The surface that the starting nanobody covered on its target, a Schlafen AlbA-2 domain-containing protein or one domain of it, centred on the N-terminal region, where hydrophobic side chains lay beside acidic ones. All structures here were predicted by computation, and every effect was judged from the modelled interface rather than measured.

Target sequence: MNIFQMEKKMPALIKELIQLNEGKTLEFKRDLSSPKNFLKTLVAFANSAGGRLVFGVEDKTQAIVGIENPLDEEERLCNIISDSIEPRLVPNIEMTTIEEKTLFIVEVF

Starting nanobody: EVQLVESGGGLVQAGESLRLSCAASGSISNYLAVGWYRQPPGKQREGVAAIAISGRIDYAESVKGRFAISKANAKNTVYLQMNSLRPEDTAVYYCKVSRILNSYWGQGTQVTVSS

The two are predicted to dock like this:
């Protein structure tokens, strides 16, 4: 897919993947550096109608920074969630790659 | 929000060159893509040249080898060097910056190439 096709289709594809409503059901995080903060978000989703947390995007600017070492960071994310949330929370975690930048989409129902 | 202001358009003869500039009000370094589109008279807007965040560059087939896109991230500016211009390159040229959820367009600059 060339850049013009990507630009035309990408906002709709991303909206479809994350069912976009900024705030209550969707949050962005740059990376996994603040486990305390994103764990609070996931617990809040679990205690409500659910939501989606997208890693690899800067919250204020929507800059696409991506996750470095995505396989290692996915394992780390899974371990943090498993070790830190009681009762156990098992979110749906998907990887997607946009222009060589890998994002994690974490869903809690 | 990002504001985009194009400049450098004008009237030129076939075979001549123009350089378009697009000044952005904010950083363009981490957006999904930056690029140039054009709308010829009576036609739909079409892609001309773009740089993706990965550094990948694409051109419309009709401009390959004649146009070159570049950017200066320190100046928040995107350029389009247009060489060997042809009458069919006549259009309003628009700068576009794409984010993950939305995009921003400039107001456009007219390029007219006479024979």
């Amino acid at each position: 897919m060339n850049i013009f096709q990507m630009e035309k289709k990408m906002p709709a594809l991303i909206k479809e993947l994350i069912q976009l409503n900024e705030g209550k059901t969707l949050e962005f995080k740059r990376d996994l550096s603040s486990p305390k903060n994103f764990l609070k978000t996931l617990v809040a989703f679990a205690n409500s109608a659910g939501g989606r947390l997208v890693f690899g995007v800067e919250d204020k600017t929507q800059a696409i920074v991506g996750i470095e070492n995505p396989l290692d960071e996915e394992e780390r994310l899974c371990n943090i969630i498993s070790d830190s949330i009681e009762p156990r929370l098992v979110p749906n975690i998907e990887m997607t790659t946009i222009e060589e930048k890998t994002l994690f989409i974490v869903e809690v129902f | 929000e990002v504001q985009l202001v194009e400049s450098g358009g004008g009237l030129v003869q076939a075979g001549e060159s123009l350089r378009l500039s697009c000044a952005a009000s904010g950083s363009i370094s981490n957006y999904l893509a930056v690029g140039w589109y054009r709308q010829p008279p009576g036609k739909q807007r079409e892609g001309v040249a773009a740089i993706a965040i990965s550094g990948r560059i694409d051109y419309a087939e009709s401009v390959k080898g004649r146009f070159a896109i570049s950017k200066a991230n320190a100046k928040n500016t995107v350029y389009l060097q247009m060489n060997s211009l042809r009458p069919e390159d006549t259009a309003v040229y628009y700068c576009k910056v794409s984010r993950i959820l939305n995009s921003y367009w400039g107001q456009g600059t007219q390029v007219t190439v006479s024979s």

Residues are numbered sequentially along each chain, not by an antibody scheme. At the outset, the binder's CDR2 lay over the target's Ile3 and Glu99, its framework Tyr37 met the target's Phe4 and Glu7, and CDR1 and CDR3 both reached the target's Ile64. This design was the first running best.

## Mutant 1: R56M

R56M, in CDR2, was predicted to be harmful. The binder's Arg56 had rested against the target's Ile3 and formed a salt bridge with its Glu99. Methionine offers length without charge, and the mutant could not be placed reliably, perhaps for want of that polar tip.

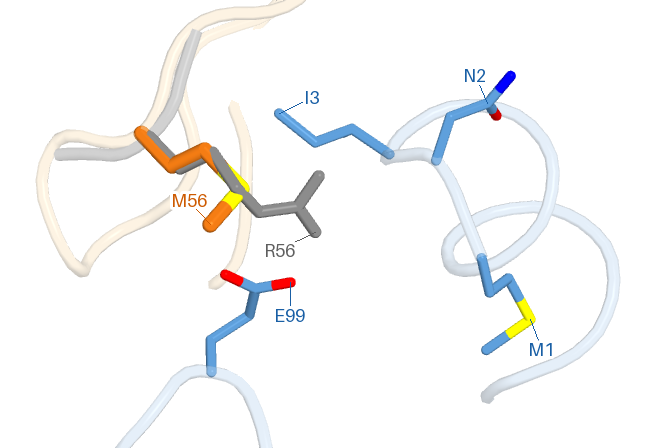
R56M laid onto the earlier design's pose, with the old side chain gray, the new one orange, and target residues Met1, Asn2, Ile3 and Glu99 blue. These views use one predicted model apiece and draw its polar contacts as dashes; the text goes by what most predictions agree on, which may be fewer bonds.

## Mutant 2: R56Y

R56Y also came out behind in the prediction, with no dependable binding position. Tyrosine can hydrogen-bond, but its rigid, neutral ring was probably a poor substitute for arginine beside the target's Glu99. The starting design remained the running best.

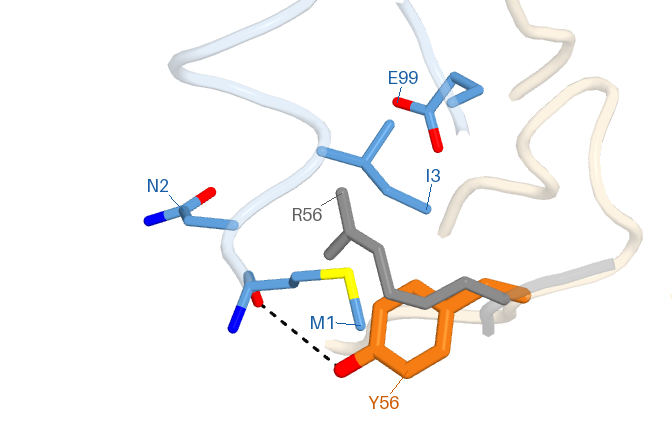
R56Y with the target's Met1, Asn2, Ile3 and Glu99.

## Mutant 3: N30F and I57F

N30F in CDR1 and I57F in CDR2 together gave a better predicted binder, which became the running best. The nanobody shifted on the target. Its Asn30 had touched the target's Ala63 and bonded backbone to backbone with Ile64, whereas Phe30 lay against Thr25 and Phe109 and made a backbone hydrogen bond to Arg52. The binder's Leu32 left the target's Met6 and Ile64 for the helix bearing Leu13, Ile14 and Leu17. Position 57 only grazed the target's Ile3 before and after. The new aromatic contact was a plausible cause, but this mutant could not separate the mutations.

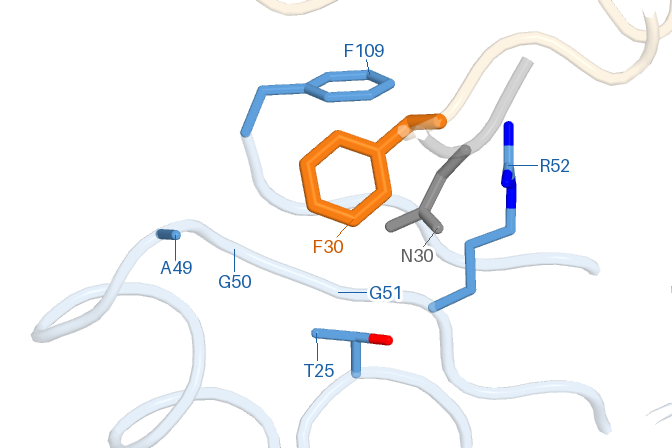
N30F, with the old binder laid onto the new pose, near the target's Thr25, Arg52 and Phe109.

## Mutant 4: L32F

With L32F, in CDR1, the nanobody was predicted to bind more weakly. The ring kept leucine's contacts with the target's Leu13, Ile14 and Leu17 and added Arg52. Despite small gains elsewhere, the binder's Ala33 lost the target's Leu13, and its Ala52 and Ile53 lost Glu16. The extra bulk may have pushed these neighbours off the helix.

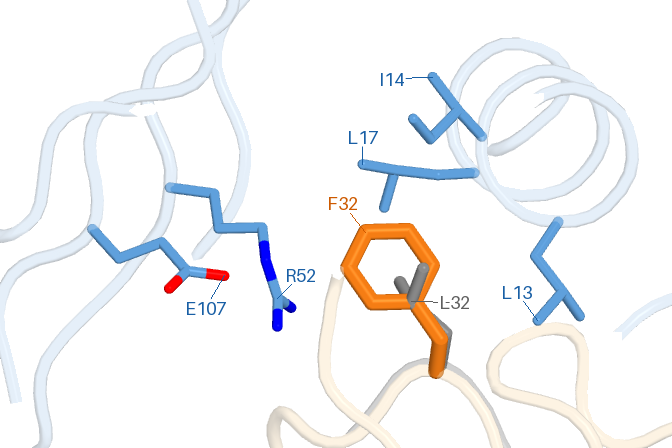
L32F among the target's Leu13, Ile14, Leu17 and Arg52.

## Mutant 5: L32P

L32P made a far poorer predicted binder, and its position on the target was uncertain. Proline shortens the side chain and constrains the backbone, so it probably could not cover the target's Leu13, Ile14 and Leu17 as leucine had.

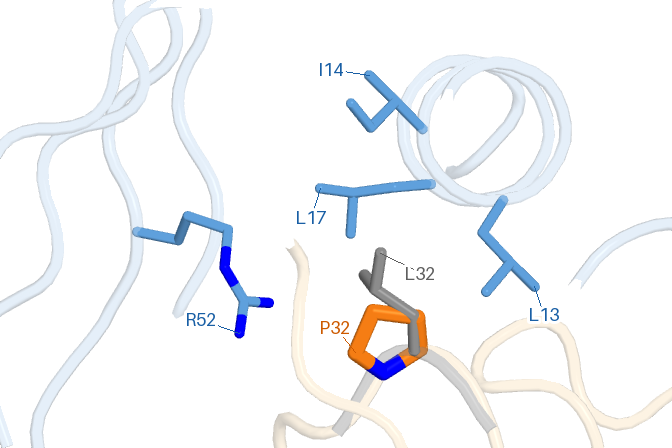
L32P beside the target's Leu13, Ile14 and Leu17.

## Mutant 6: S54D

S54D, in CDR2, was predicted to be very harmful. The binder's Ser54 had touched and hydrogen-bonded to the target's Glu16, whereas the mutant found no reliable placement. Replacing a hydroxyl donor with a carboxylate probably set two negative charges against each other.

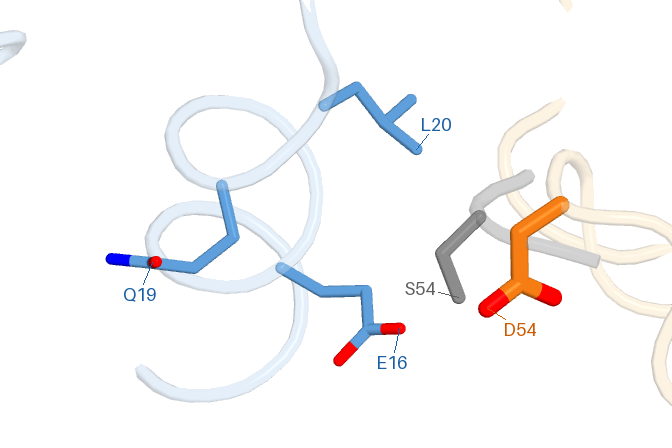
S54D near the target's Glu16, Gln19 and Leu20.

## Mutant 7: D58N

D58N, also in CDR2, was predicted to be harmless but no improvement, and was not kept. Like aspartate, asparagine touched the target's Asn2 and Ile3 and hydrogen-bonded to the Ile3 backbone. This contact seemed to need a polar group rather than a charge.

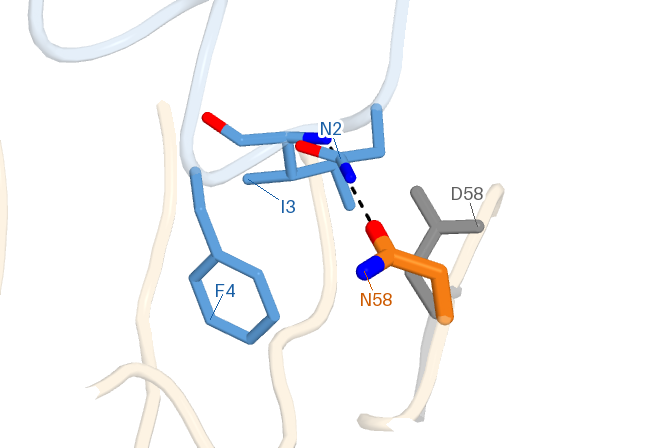
D58N with the target's Asn2, Ile3 and Phe4.

## Mutant 8: F30P

F30P came out behind in the prediction. Proline retained the backbone hydrogen bond to the target's Arg52 and contact with Phe109, but lost Thr25. The binder's Leu32 also parted from the target's Ile14, and its Ser54 sat less snugly against Glu16. The larger ring apparently supplied useful coverage.

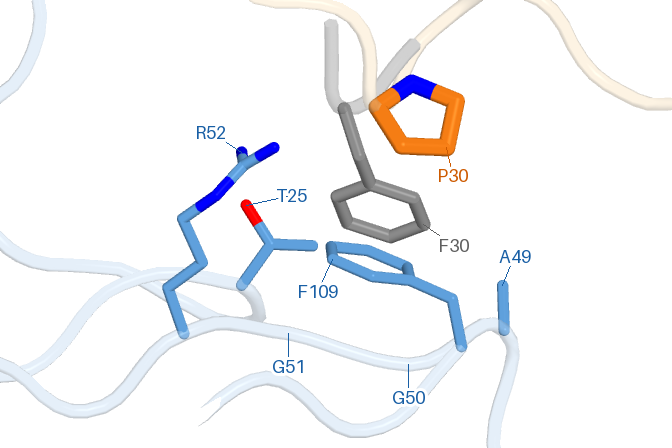
F30P near the target's Thr25, Arg52 and Phe109.

## Mutant 9: L101K

L101K, in CDR3, was predicted to bind much more tightly and became the running best. Both leucine and lysine lay against the target's Glu94. A positive charge plausibly suited this acidic neighbour better, although no salt bridge appeared. Elsewhere, the binder's Arg56 gained a hydrogen bond to the backbone of the target's Met1, while its Leu32 lost Ile14.

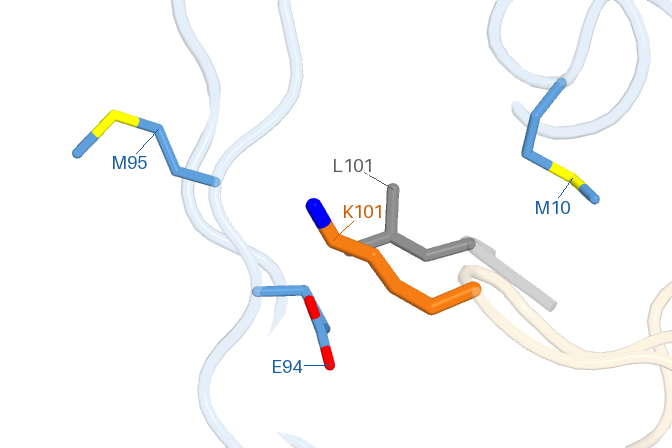
L101K beside the target's Met10, Glu94 and Met95.

## Mutant 10: I53P and I100L

I53P in CDR2 and I100L in CDR3 together fell far behind in the prediction. The binder's Ile53 had covered the target's Glu16, Leu17 and Leu20, but proline reached only Leu13 and Glu16. Its Leu100 kept isoleucine's contacts with the target's Glu94, Ile105 and Glu107 and added Ile14. The binder's Phe30, Ser54 and Arg56 also lost contacts. Uncovering the target's leucines may have been costly, but neither mutation was tested alone.

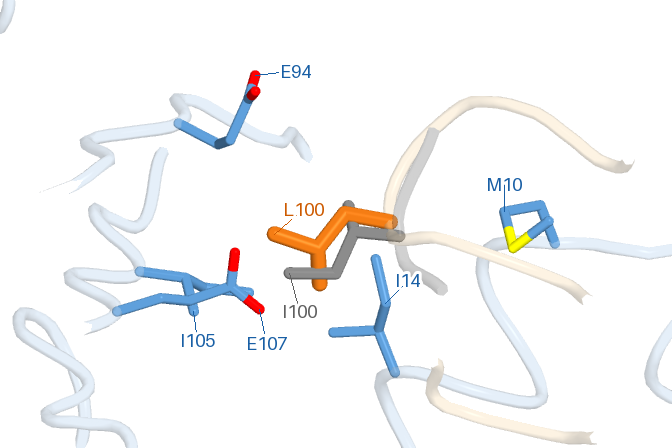
I100L with the target's Ile14, Glu94, Ile105 and Glu107.

## Mutant 11: F30P

F30P, now alongside Lys101, was predicted to be very harmful. The binder's Phe30 had spread across the target's Thr25, Ala49, Gly50 and Phe109; proline held only Phe109 and the backbone bond to Arg52. The binder's Ser54, Arg56 and Arg99 lost contacts too. Once more, the backbone bond seemed insufficient without a broad side chain.

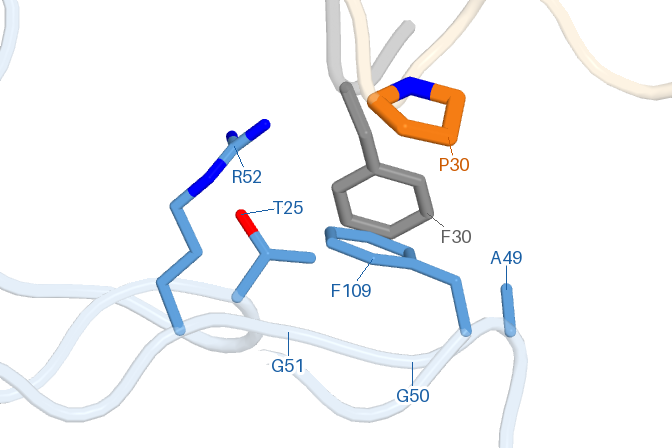
F30P near the target's Thr25, Ala49, Gly50 and Phe109.

## Mutant 12: F57I

F57I, restoring the original residue, came out ahead in the prediction and became the running best. Either side chain merely brushed the target's Ile3, so the contacts did not explain the gain. The result did suggest that N30F had driven the earlier paired improvement.

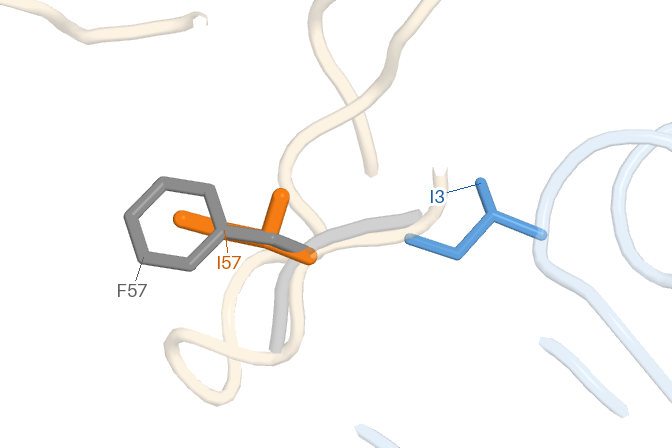
F57I near the target's Ile3.

## Mutant 13: R56W

R56W was predicted to bind far more weakly. Tryptophan settled against the target's Asn2, Ile3 and Met6 but gave up arginine's hydrogen bond to the Met1 backbone. Added hydrophobic contact apparently could not replace a long, charged donor.

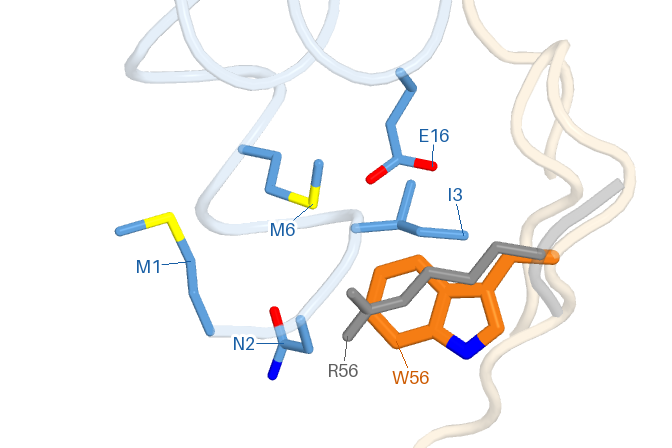
R56W with the target's Met1, Asn2, Ile3 and Met6.

## Mutant 14: A52V

A52V, in CDR2, yielded a poorer predicted binder. Valine touched the target's Ile3 and Glu16, as alanine had, but its surroundings changed. The binder's Arg56 traded the target's Met1 backbone for a salt bridge with Glu16, its Ser54 lost packing against Glu16, and its Lys96 gained contact with Glu7. The branched side chain may have crowded the loop.

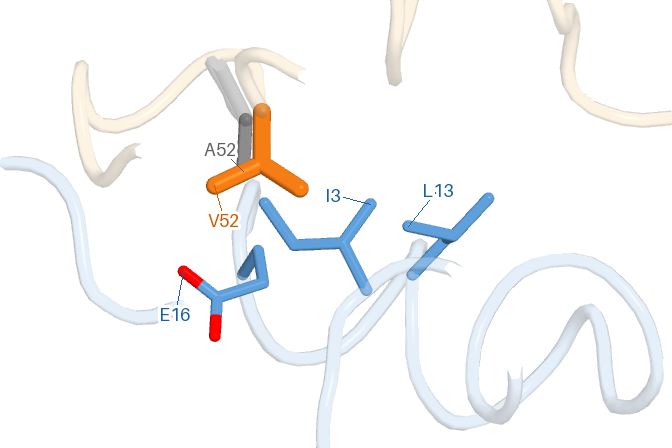
A52V with the target's Ile3, Leu13 and Glu16.

## Mutant 15: R99L

R99L, in CDR3, was predicted to be helpful and became the running best. The binder's Arg99 had formed a salt bridge with the target's Glu107, while leucine only skimmed Met10 and Arg52. The binder's Phe30 now met the target's Arg52 and Glu107 and its Lys96 reached Glu7, although its Lys101 left Glu94. Removing arginine may have made room for Phe30 or eased repulsion from the target's Arg52.

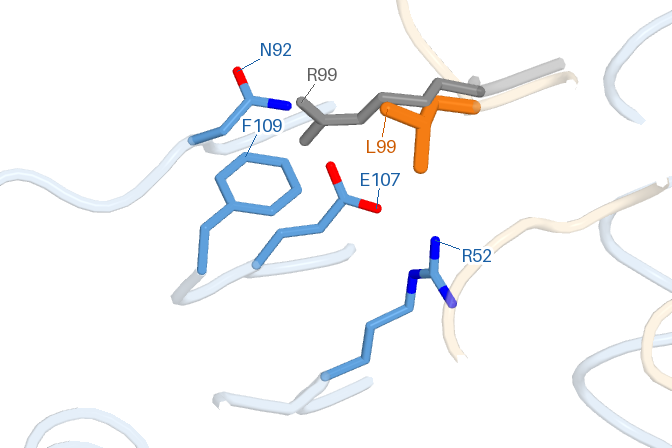
R99L near the target's Arg52, Asn92, Glu107 and Phe109.

## Mutant 16: S54D

S54D, tested on this later background, came out far behind in the prediction. Serine's hydrogen bond to the target's Glu16 again gave way to a complex too uncertain to interpret, consistent with repulsion between the two acids.

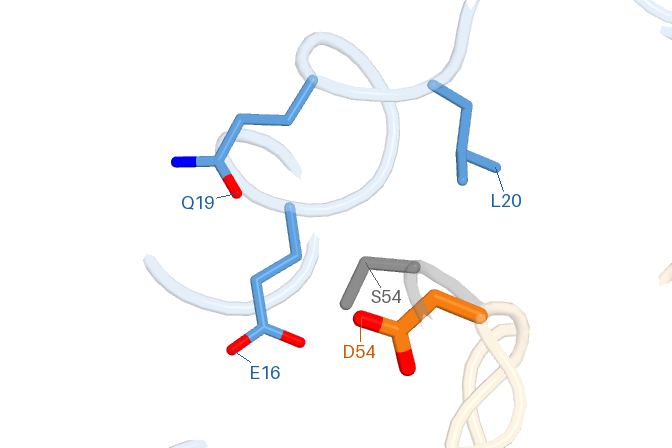
S54D beside the target's Glu16, Gln19 and Leu20.

## Mutant 17: S98G

S98G, in CDR3, produced a much poorer predicted binder. Serine had hydrogen-bonded to the target's Glu7, whereas glycine made no lasting contact. The binder's Phe30 also slid from the target's Gly51, Arg52 and Glu107 to Thr25, Ala49 and Gly50. Losing the hydroxyl, and perhaps loosening the loop, could account for the decline.

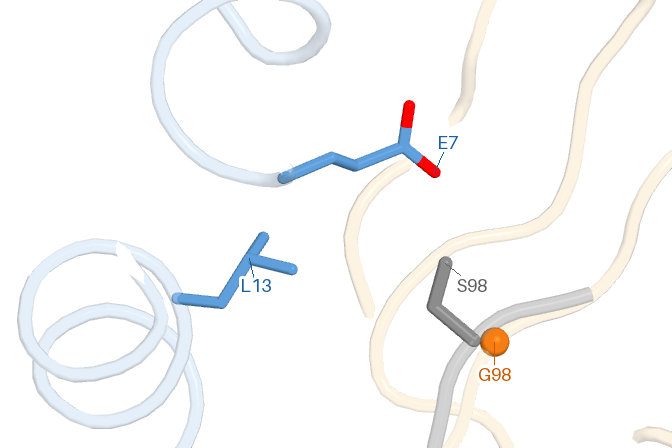
S98G near the target's Glu7 and Leu13.

## Mutant 18: L32W and R56F

Together, L32W and R56F were predicted to be very harmful, leaving no trustworthy model of the complex. The binder's Leu32 had fitted against the target's Leu13 and Leu17, and its Arg56 had bonded to the Met1 backbone. Aromatic residues had already fared poorly at both positions, so either mutation could have been responsible.

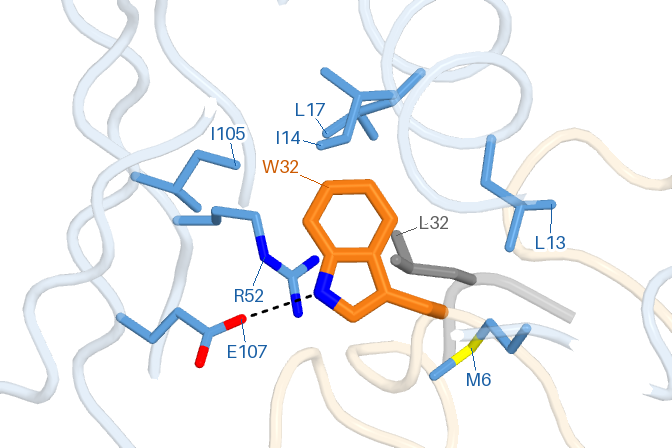
L32W near the target's Leu13, Ile14, Leu17 and Arg52.

## Mutant 19: R56N

R56N was predicted to bind more weakly. Asparagine hydrogen-bonded to the target's Glu16 instead of the Met1 backbone, and the binder's Ala52 lost contact with Glu16. Polarity alone seemed inadequate without arginine's reach and charge.

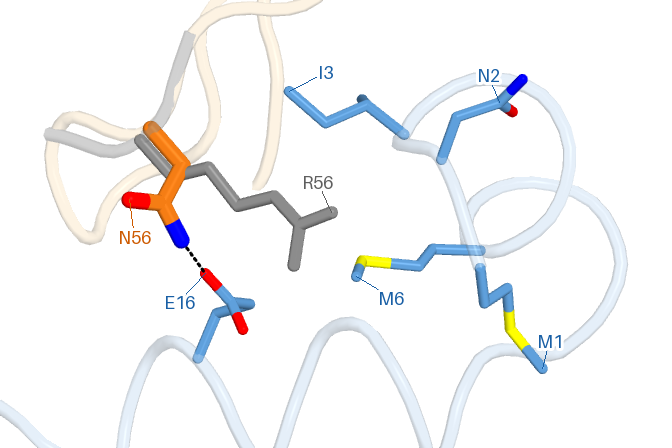
R56N with the target's Met1, Ile3 and Glu16.

## What the predictions favored

The best design overall was mutant 15, which carried N30F, R99L and L101K. It was a far better predicted binder than the start, and its interface was modelled with confidence.

Final nanobody: EVQLVESGGGLVQAGESLRLSCAASGSISFYLAVGWYRQPPGKQREGVAAIAISGRIDYAESVKGRFAISKANAKNTVYLQMNSLRPEDTAVYYCKVSLIKNSYWGQGTQVTVSS

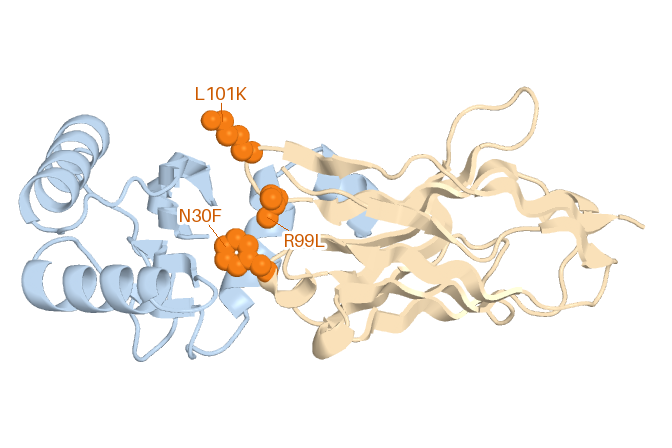
The whole final complex, with the target pale blue, the binder pale orange, and side chains that differ from the start as orange spheres.

The predictions favored hydrophobic side chains of well-matched size: a broad ring at binder position 30 against the target's Gly51, Arg52, Glu107 and Phe109, leucine at 32 against Leu13 and Leu17, and small alanine at 52 against Ile3 and Glu16. The binder's Ile53 covered the target's Leu17 and Leu20, and its Ile100 covered Glu94, Ile105 and Glu107, though neither was varied alone.

The target's helical glutamates were best met by hydrogen-bond donors: the binder's Ser54 at Glu16 and Ser98 at Glu7, the latter joined by the untested Tyr37 and a salt bridge from Lys96. At the target's N-terminus, arginine outdid every replacement tried at binder position 56, while aspartate or asparagine served at 58. Isoleucine was preferred to phenylalanine at 57, leucine to arginine at 99, and lysine to leucine at 101, although none of these made substantial contact in the final model.

The predictions argued against proline at binder positions 30 and 32, extra bulk at 32 and 52, an acid at 54, glycine at 98, and neutral replacements for Arg56.